Mutational analysis of a minibinder designed against HU-beta

The starting design was a 65-residue, three-helix minibinder set against the bacterial DNA-binding protein HU-beta.

Target sequence: MNKNDLVAHVAEASGLSKTDATKAVDAVFDSIAESLKNGDEVRLVGFGTFAVAERPATEGRNPRTGEKIDIPASKQPKFKAGKTLKDALN

Starting design: SEVEKAATAIVNLIIDLAKNPKKKKLAKELAETFKDEFVKKLDEYGLSEDFDSSEFDAMIDAIDS

Predicted structure:
């Protein structure tokens, strides 16, 4: 299955033309990615939440030398499945 | 909005197909395609390298397990 197949299913389910469904599907992905870039969450009701988890700065050890190193803080995009989605898959 | 409608349509389609025993494979393929396209979009924004897809992957596996 590819992107065009996904768009075709969306068009059929929503009543949109293939052209409009293509634009809408692309806009969904763009909107989510852009929000995450800005540090914002995106909640899709009935499905889950796309969020950015912060990993705090920590200290680690170089496994080869045992030398103490600083691990800087970082940001990690993630998906958290919602209860409704988990329940629907029973 | 059209974006909201499309997002809702995708979510509802995956769930509705996953509930149908004869369509679970299609639901899994749609969910996999959604993930793949989303990861491609994250890559365009420089976000794909560390994406934690573990719960998404667990959801995909649950559809056809």
């Amino acid at each position: 299955m590819n992107k065009n197949d996904l768009v075709a299913h969306v068009a059929e389910a929503s009543g949109l033309s293939k052209t409009d469904a293509t634009k809408a599907v692309d806009a969904v992905f763009d909107s989510i990615a852009e929000s995450l870039k800005n540090g914002d969450e995106v909640r899709l009701v009935g499905f889950g939440t796309f969020a950015v988890a912060e990993r705090p700065a920590t200290e680690g050890r170089n496994p080869r030398t045992g030398e103490k190193i600083d691990i800087p803080a970082s940001k990690q995009p993630k998906f958290k499945a919602g209860k409704t989605l988990k329940d629907a898959l029973n | 909005s059209e974006v909201e409608k499309a997002a809702t349509a995708i979510v509802n389609l995956i769930i509705d197909l996953a509930k149908n025993p004869k369509k679970k494979k299609l639901a899994k393929e749609l969910a996999e395609t959604f993930k793949d396209e989303f990861v491609k979009k994250l890559d365009e924004y420089g976000l794909s390298e560390d994406f934690d897809s573990s719960e998404f992957d667990a959801m995909i596996d649950a559809i056809d397990s």

Binder helix 1 lay across a mostly nonpolar target surface that included Val10, Ala24, Val28 and Phe47. Helix 2 ran from the target's N-terminus past its Phe29 and Phe50 to its Lys37. The following loop met the target strand around Pro77, and helix 3 reached target Phe79, Leu85 and Leu89. Nothing was tested at the bench, so all structures and effects on binding are model predictions. Each variant was made from the running best and compared with it, and mutations always refer to the binder.

(1) F51Y added a hydroxyl to a loop phenylalanine that rested against target Pro77 and Lys78. The mutation improved predicted binding. Tyr51 kept the same partners, so the contacts at this position did not explain the gain, although a polar ring tip may suit the edge of an interface. Elsewhere, binder Glu37 formed a salt bridge with target Lys3. This variant became the running best.

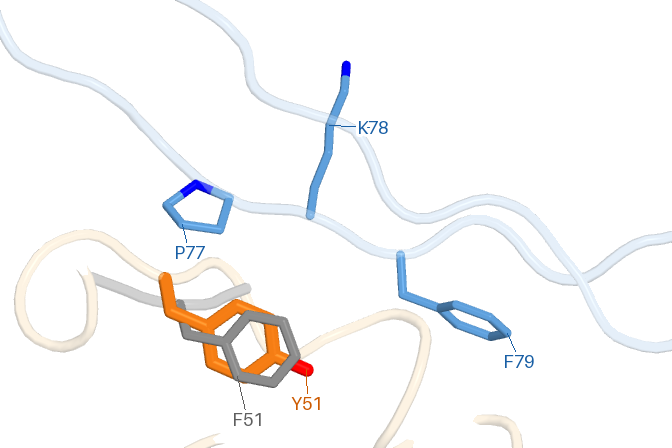
F51Y beside target Pro77, Lys78 and Phe79, with the old side chain in gray, the new one in orange and target residues in blue. Dashes in these pictures mark polar contacts in a single prediction; the text goes by what most predictions agree on, which may be fewer bonds.

(2) V3A+M59F shortened a helix 1 valine that touched target Ala27 and Val28, and replaced a helix 3 methionine lying among target Phe47, Leu85 and Leu89. Predicted affinity fell. Ala3 only grazed the target, while Phe59 kept the methionine's partners. Lost packing at position 3 was a plausible cause, but the rigid ring may also have contributed.

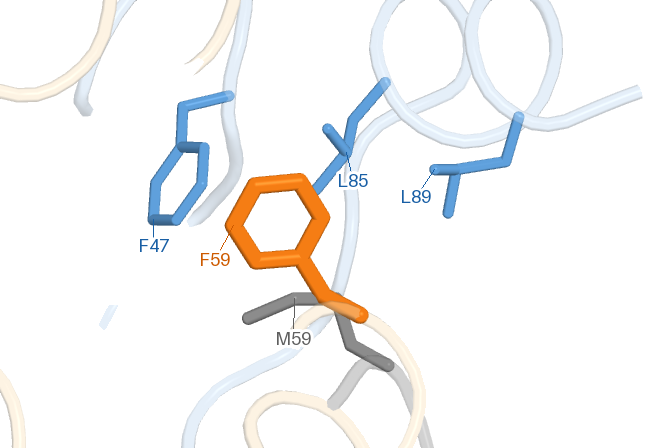
M59F with target Phe47, Leu85 and Leu89.

(3) V3I+L13N enlarged the same valine and put a polar amide in place of a helix 1 leucine that touched target Met1 and His9. The modelled complex was less stable. Ile3 found no new partners, and Asn13 hydrogen-bonded to target His9 but lost Met1. The bond may not have repaid the lost nonpolar contact, though neither mutation was tested alone.

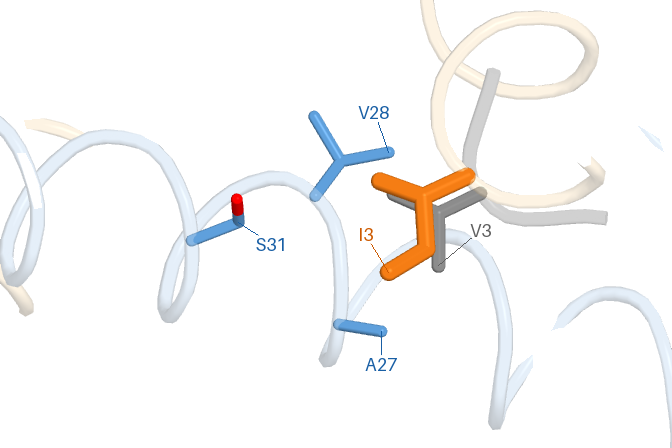
V3I with target Ala27, Val28 and Ser31.

(4) F34A+Y45L removed two rings from helix 2. Phe34 had contacted target Phe29 and Phe50, while Tyr45 had hydrogen-bonded to target Asp30 and lain along Ala33, Glu34 and Lys37. The prediction pointed to a loss in affinity. Ala34 no longer reached target Phe50, and Leu45 lost both acidic partners. Either the missing aromatic packing or the missing polar contact could have been responsible.

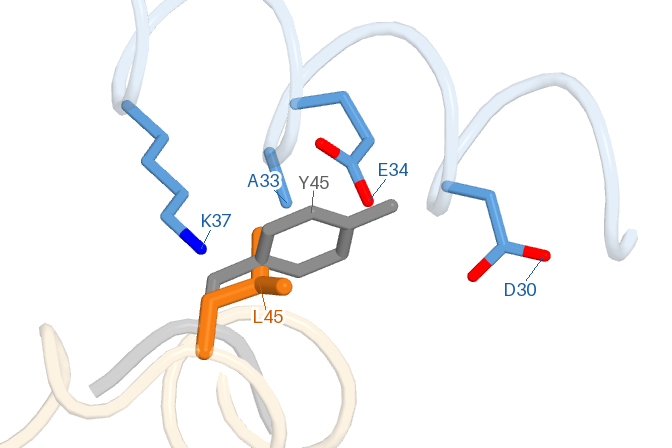
Y45L with target Asp30, Ala33, Glu34 and Lys37.

(5) V3A, now on its own, trimmed the valine that sat against target Ala27 and Val28. Predicted binding was weaker. Ala3 retained only target Ala27, suggesting that a single methyl group was too short to cover this patch. The mutation could therefore have accounted for at least part of the loss in variant 2.

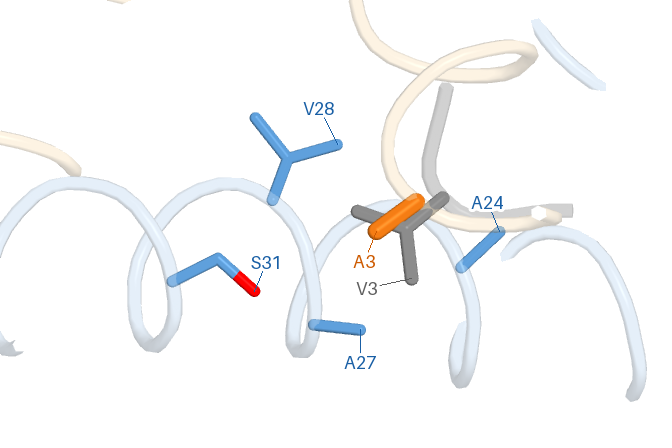
V3A with target Ala24, Ala27, Val28 and Ser31.

(6) E2L+K19R changed both ends of helix 1, where Glu2 had only brushed target Leu16 and Ala24, and Lys19 had touched target Ala88. The pair improved predicted binding. Leu2 settled against both nonpolar residues, which probably suited it better than they had a carboxylate, and Arg19 kept the lysine's contact. The gain could not be assigned to either mutation, and both entered the running best.

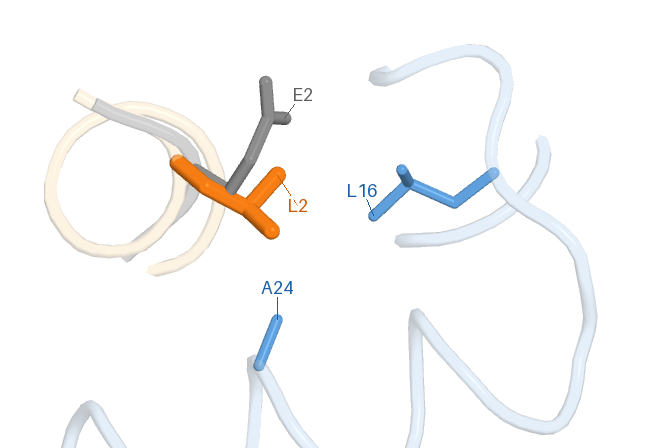
E2L with target Leu16 and Ala24.

(7) A7F+L30I enlarged a helix 1 alanine facing target Val28 and changed the branching of a helix 2 leucine that touched target Met1 and Leu6. Computed affinity dropped. Phe7 reached further, to target Ile32 and Leu44, while Ile30 exchanged target Leu6 for His9. Binder Leu2, Val3 and Ile10 each lost contact with a partner, so the ring may have wedged helix 1 out of position.

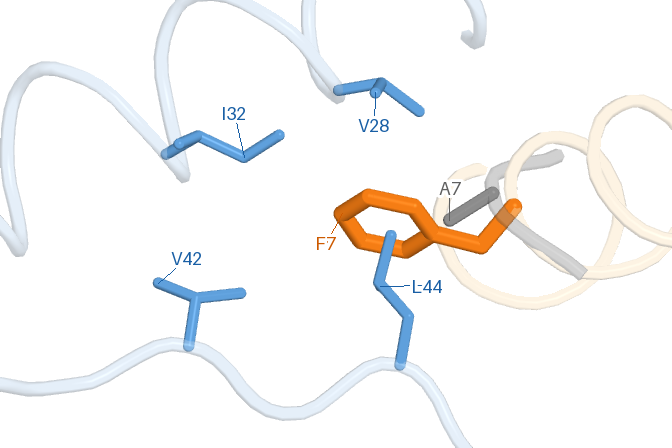
A7F with target Val28, Ile32, Val42 and Leu44.

(8) L2W+A9M added bulk at two helix 1 sites. Leu2 had touched target Leu16 and Ala24, and Ala9 had shared a backbone hydrogen bond with target His9. The complex was predicted to be less stable. Trp2 shifted from target Leu16 to Ala27, and Met9 met target Ser14 but lost the hydrogen bond. Binder Ala6, Ile10 and Ile14 also lost contacts, again suggesting that larger side chains had displaced the helix.

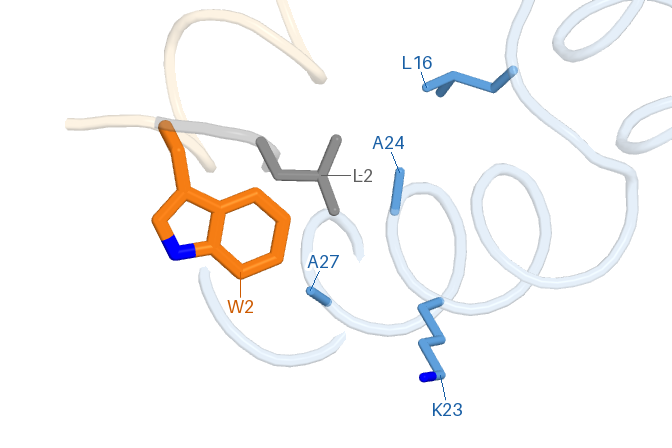
L2W with target Leu16, Lys23, Ala24 and Ala27.

(9) L47K+E55F replaced a loop leucine nestled against target Leu36, Lys37 and Pro77, and a helix 3 glutamate that touched target Phe79 and formed a salt bridge with Lys80. The model indicated a large loss in affinity. It could not place the binder reliably, so no new contacts could be read. Putting a positive charge beside target Lys37 and removing the partner of target Lys80 were both plausible causes.

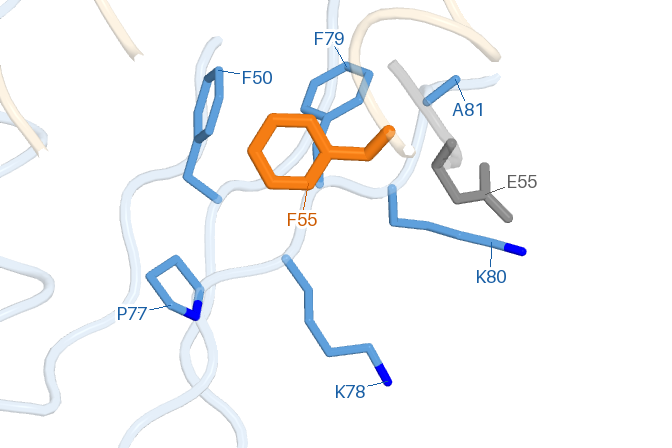
E55F laid onto the earlier design's pose, with target Phe50, Pro77, Lys78, Phe79, Lys80 and Ala81.

(10) F38I replaced a helix 2 ring that sat among target Phe29, Ile32, Leu36 and Phe50. Binding was predicted to be weaker. Ile38 stayed in this cluster but no longer reached target Leu36. Both residues are hydrophobic, so the site probably needed the size and flat shape of the ring.

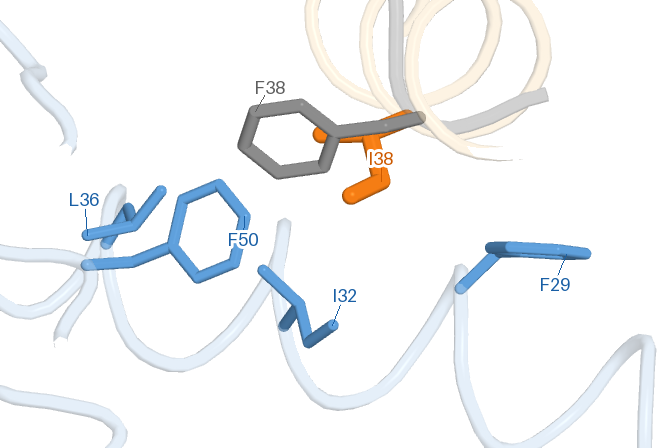
F38I with target Phe29, Ile32, Leu36 and Phe50.

(11) L13A shortened the helix 1 leucine lying against target His9. The mutation impaired predicted binding. Ala13 still touched that histidine but presumably covered less of it, and binder Glu29 lost a hydrogen bond to the backbone of target Met1. Together with variant 3, this suggested that a larger nonpolar side chain suited position 13.

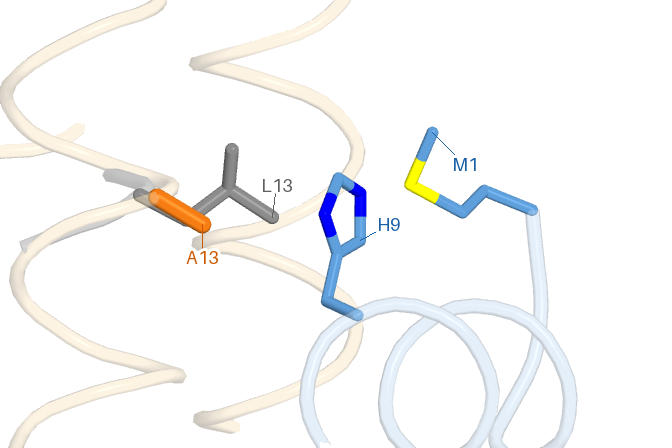
L13A with target Met1 and His9.

(12) I15D put a carboxylate in place of a helix 1 isoleucine that contacted target Thr84 and Leu85. Predicted affinity fell sharply. Asp15 lost both partners and made only glancing contact with target Ala88. A short, charged side chain probably could neither fill this largely nonpolar site nor make up for the water it would shed there.

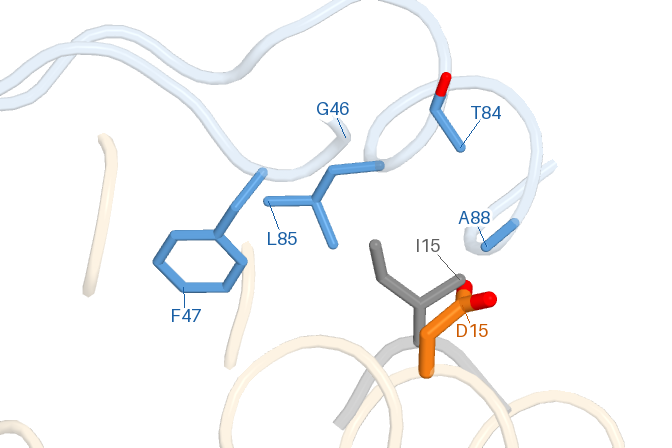
I15D with target Gly46, Phe47, Thr84, Leu85 and Ala88.

(13) T33D altered a helix 2 threonine that hydrogen-bonded to the backbone of target Met1 and touched Asn2 and Lys3. The computed complex was less stable. Asp33 contacted target Asn2 and Leu6, but it lost the hydrogen bond and lay close to target Asp5. The missing bond and repulsion between the two acids were the likely reasons.

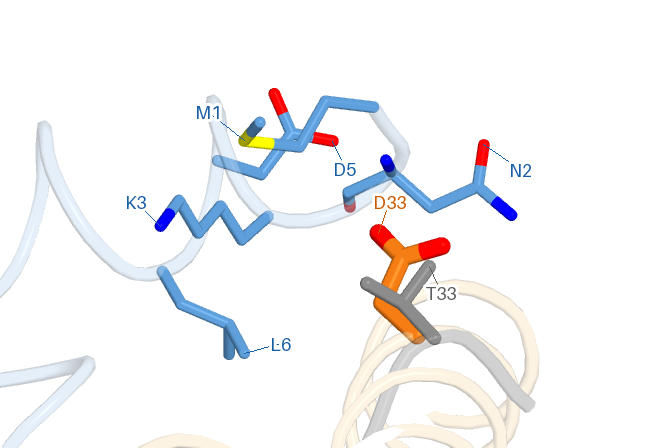
T33D with target Met1, Asn2, Lys3, Asp5 and Leu6.

(14) E37D+E55Q shortened one glutamate and neutralized another. Glu37 had touched target Phe29 and formed a salt bridge with Lys3, despite lying near Asp26, while Glu55 had paired with target Lys80. A large loss in affinity was predicted. Asp37 retained only target Phe29, and Gln55 touched target Lys80 and hydrogen-bonded to the Ala81 backbone. Both salt bridges were gone, which probably mattered, although their separate contributions were unknown.

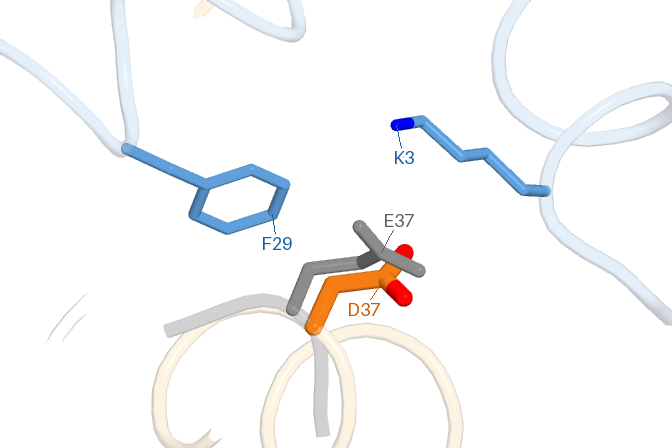
E37D with target Lys3 and Phe29.

(15) F34Y+E55L added a hydroxyl to the ring lying against target Phe29 and Phe50, and made the partner of target Lys80 nonpolar. Predicted binding was much weaker. No dependable binding arrangement emerged, so any explanation was tentative, but the hydroxyl may have been poorly tolerated among nonpolar residues. Every variant lacking Glu55 had fared much worse, although each also carried a second mutation.

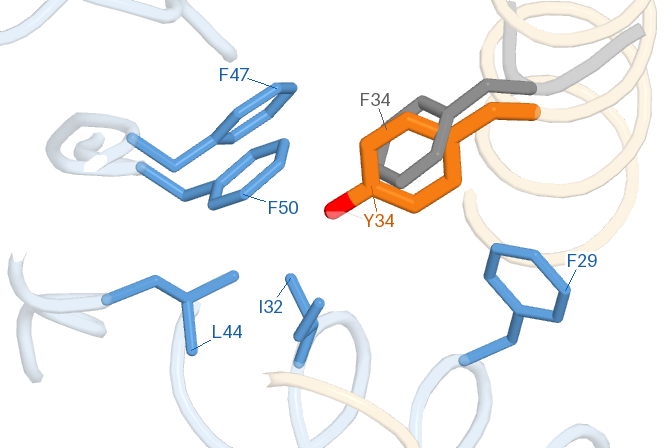
F34Y with target Phe29, Ile32, Leu44, Phe47 and Phe50.

(16) L42M replaced a helix 2 leucine that spanned target Ala33 and Pro77. The mutation impaired modelled binding. Met42 kept only the proline contact, suggesting that branched leucine filled the space between the target's helix and strand better than a flexible, unbranched chain.

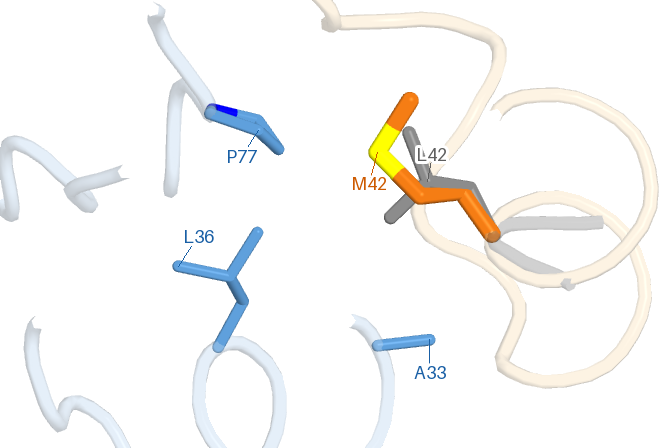
L42M with target Ala33, Leu36 and Pro77.

(17) A6I+Y45R enlarged a helix 1 alanine that touched target Ala24 and replaced the tyrosine lying along target Asp30, Ala33, Glu34 and Lys37. Predicted affinity rose. Ile6 extended to target Val10 and Val28, while Arg45 formed salt bridges with target Asp30 and Glu34 and a backbone hydrogen bond with Lys37. Fuller nonpolar packing and complementary charge could each have helped, even though binder Leu2 lost its contacts. Both mutations were carried into the running best.

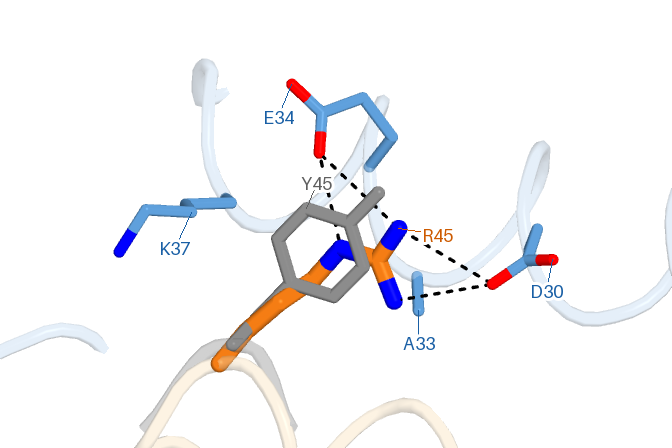
Y45R with target Asp30, Ala33, Glu34 and Lys37.

(18) R19K+S65T restored lysine where Arg19 had touched target Ala88, and changed the C-terminal serine, which had no consistent target contact. The complex was predicted to be much less stable. Lys19 made only marginal contact with target Ala88, and Thr65 likewise found no lasting partner. Binder Val11 lost target Leu44, and Ile15 moved from target Phe47 to Leu85. Arginine may have helped seat helix 1, but these modest changes did not explain so large a loss.

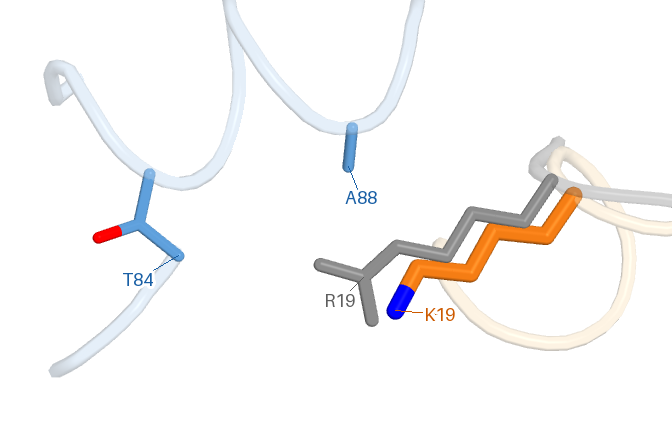
R19K with target Thr84 and Ala88.

The best design overall was variant 17, which carried E2L+A6I+K19R+Y45R+F51Y. It was predicted to bind far better than the starting design, and its interface was modelled with confidence.

Final design: SLVEKIATAIVNLIIDLARNPKKKKLAKELAETFKDEFVKKLDERGLSEDYDSSEFDAMIDAIDS

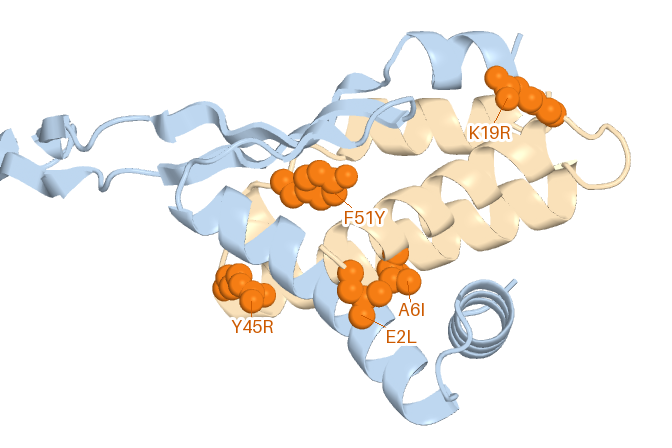
The whole final complex, with the target in pale blue, the binder in pale orange and the side chains that differ from the start as orange spheres.

The predictions favored a binder that covered the nonpolar face of HU-beta with closely fitted side chains. On helix 1, this meant Val3 and Ile6 over target Ala24, Ala27 and Val28, Leu13 against target His9, and Ile15 near target Phe47 and Leu85. On helix 2, it meant phenylalanines at 34 and 38 in the cluster around target Phe50, and Leu42 between target Ala33 and Pro77. In the loop, Tyr51 was preferred to phenylalanine beside target Pro77 and Lys78.

Around this core, the predictions favored matched polar groups: Thr33 for the target's N-terminal backbone, Glu37 for target Lys3, Glu55 near target Lys80, and Arg45 for target Asp30 and Glu34. Arginine was also favored at position 19. The evidence at binder positions 6, 19, 34, 37, 45 and 55 came only from paired mutations and was less certain. The predictions argued against shrinking the nonpolar anchors, against acids at binder positions 15 and 33 and, more tentatively, against bulky rings at positions 2 and 7.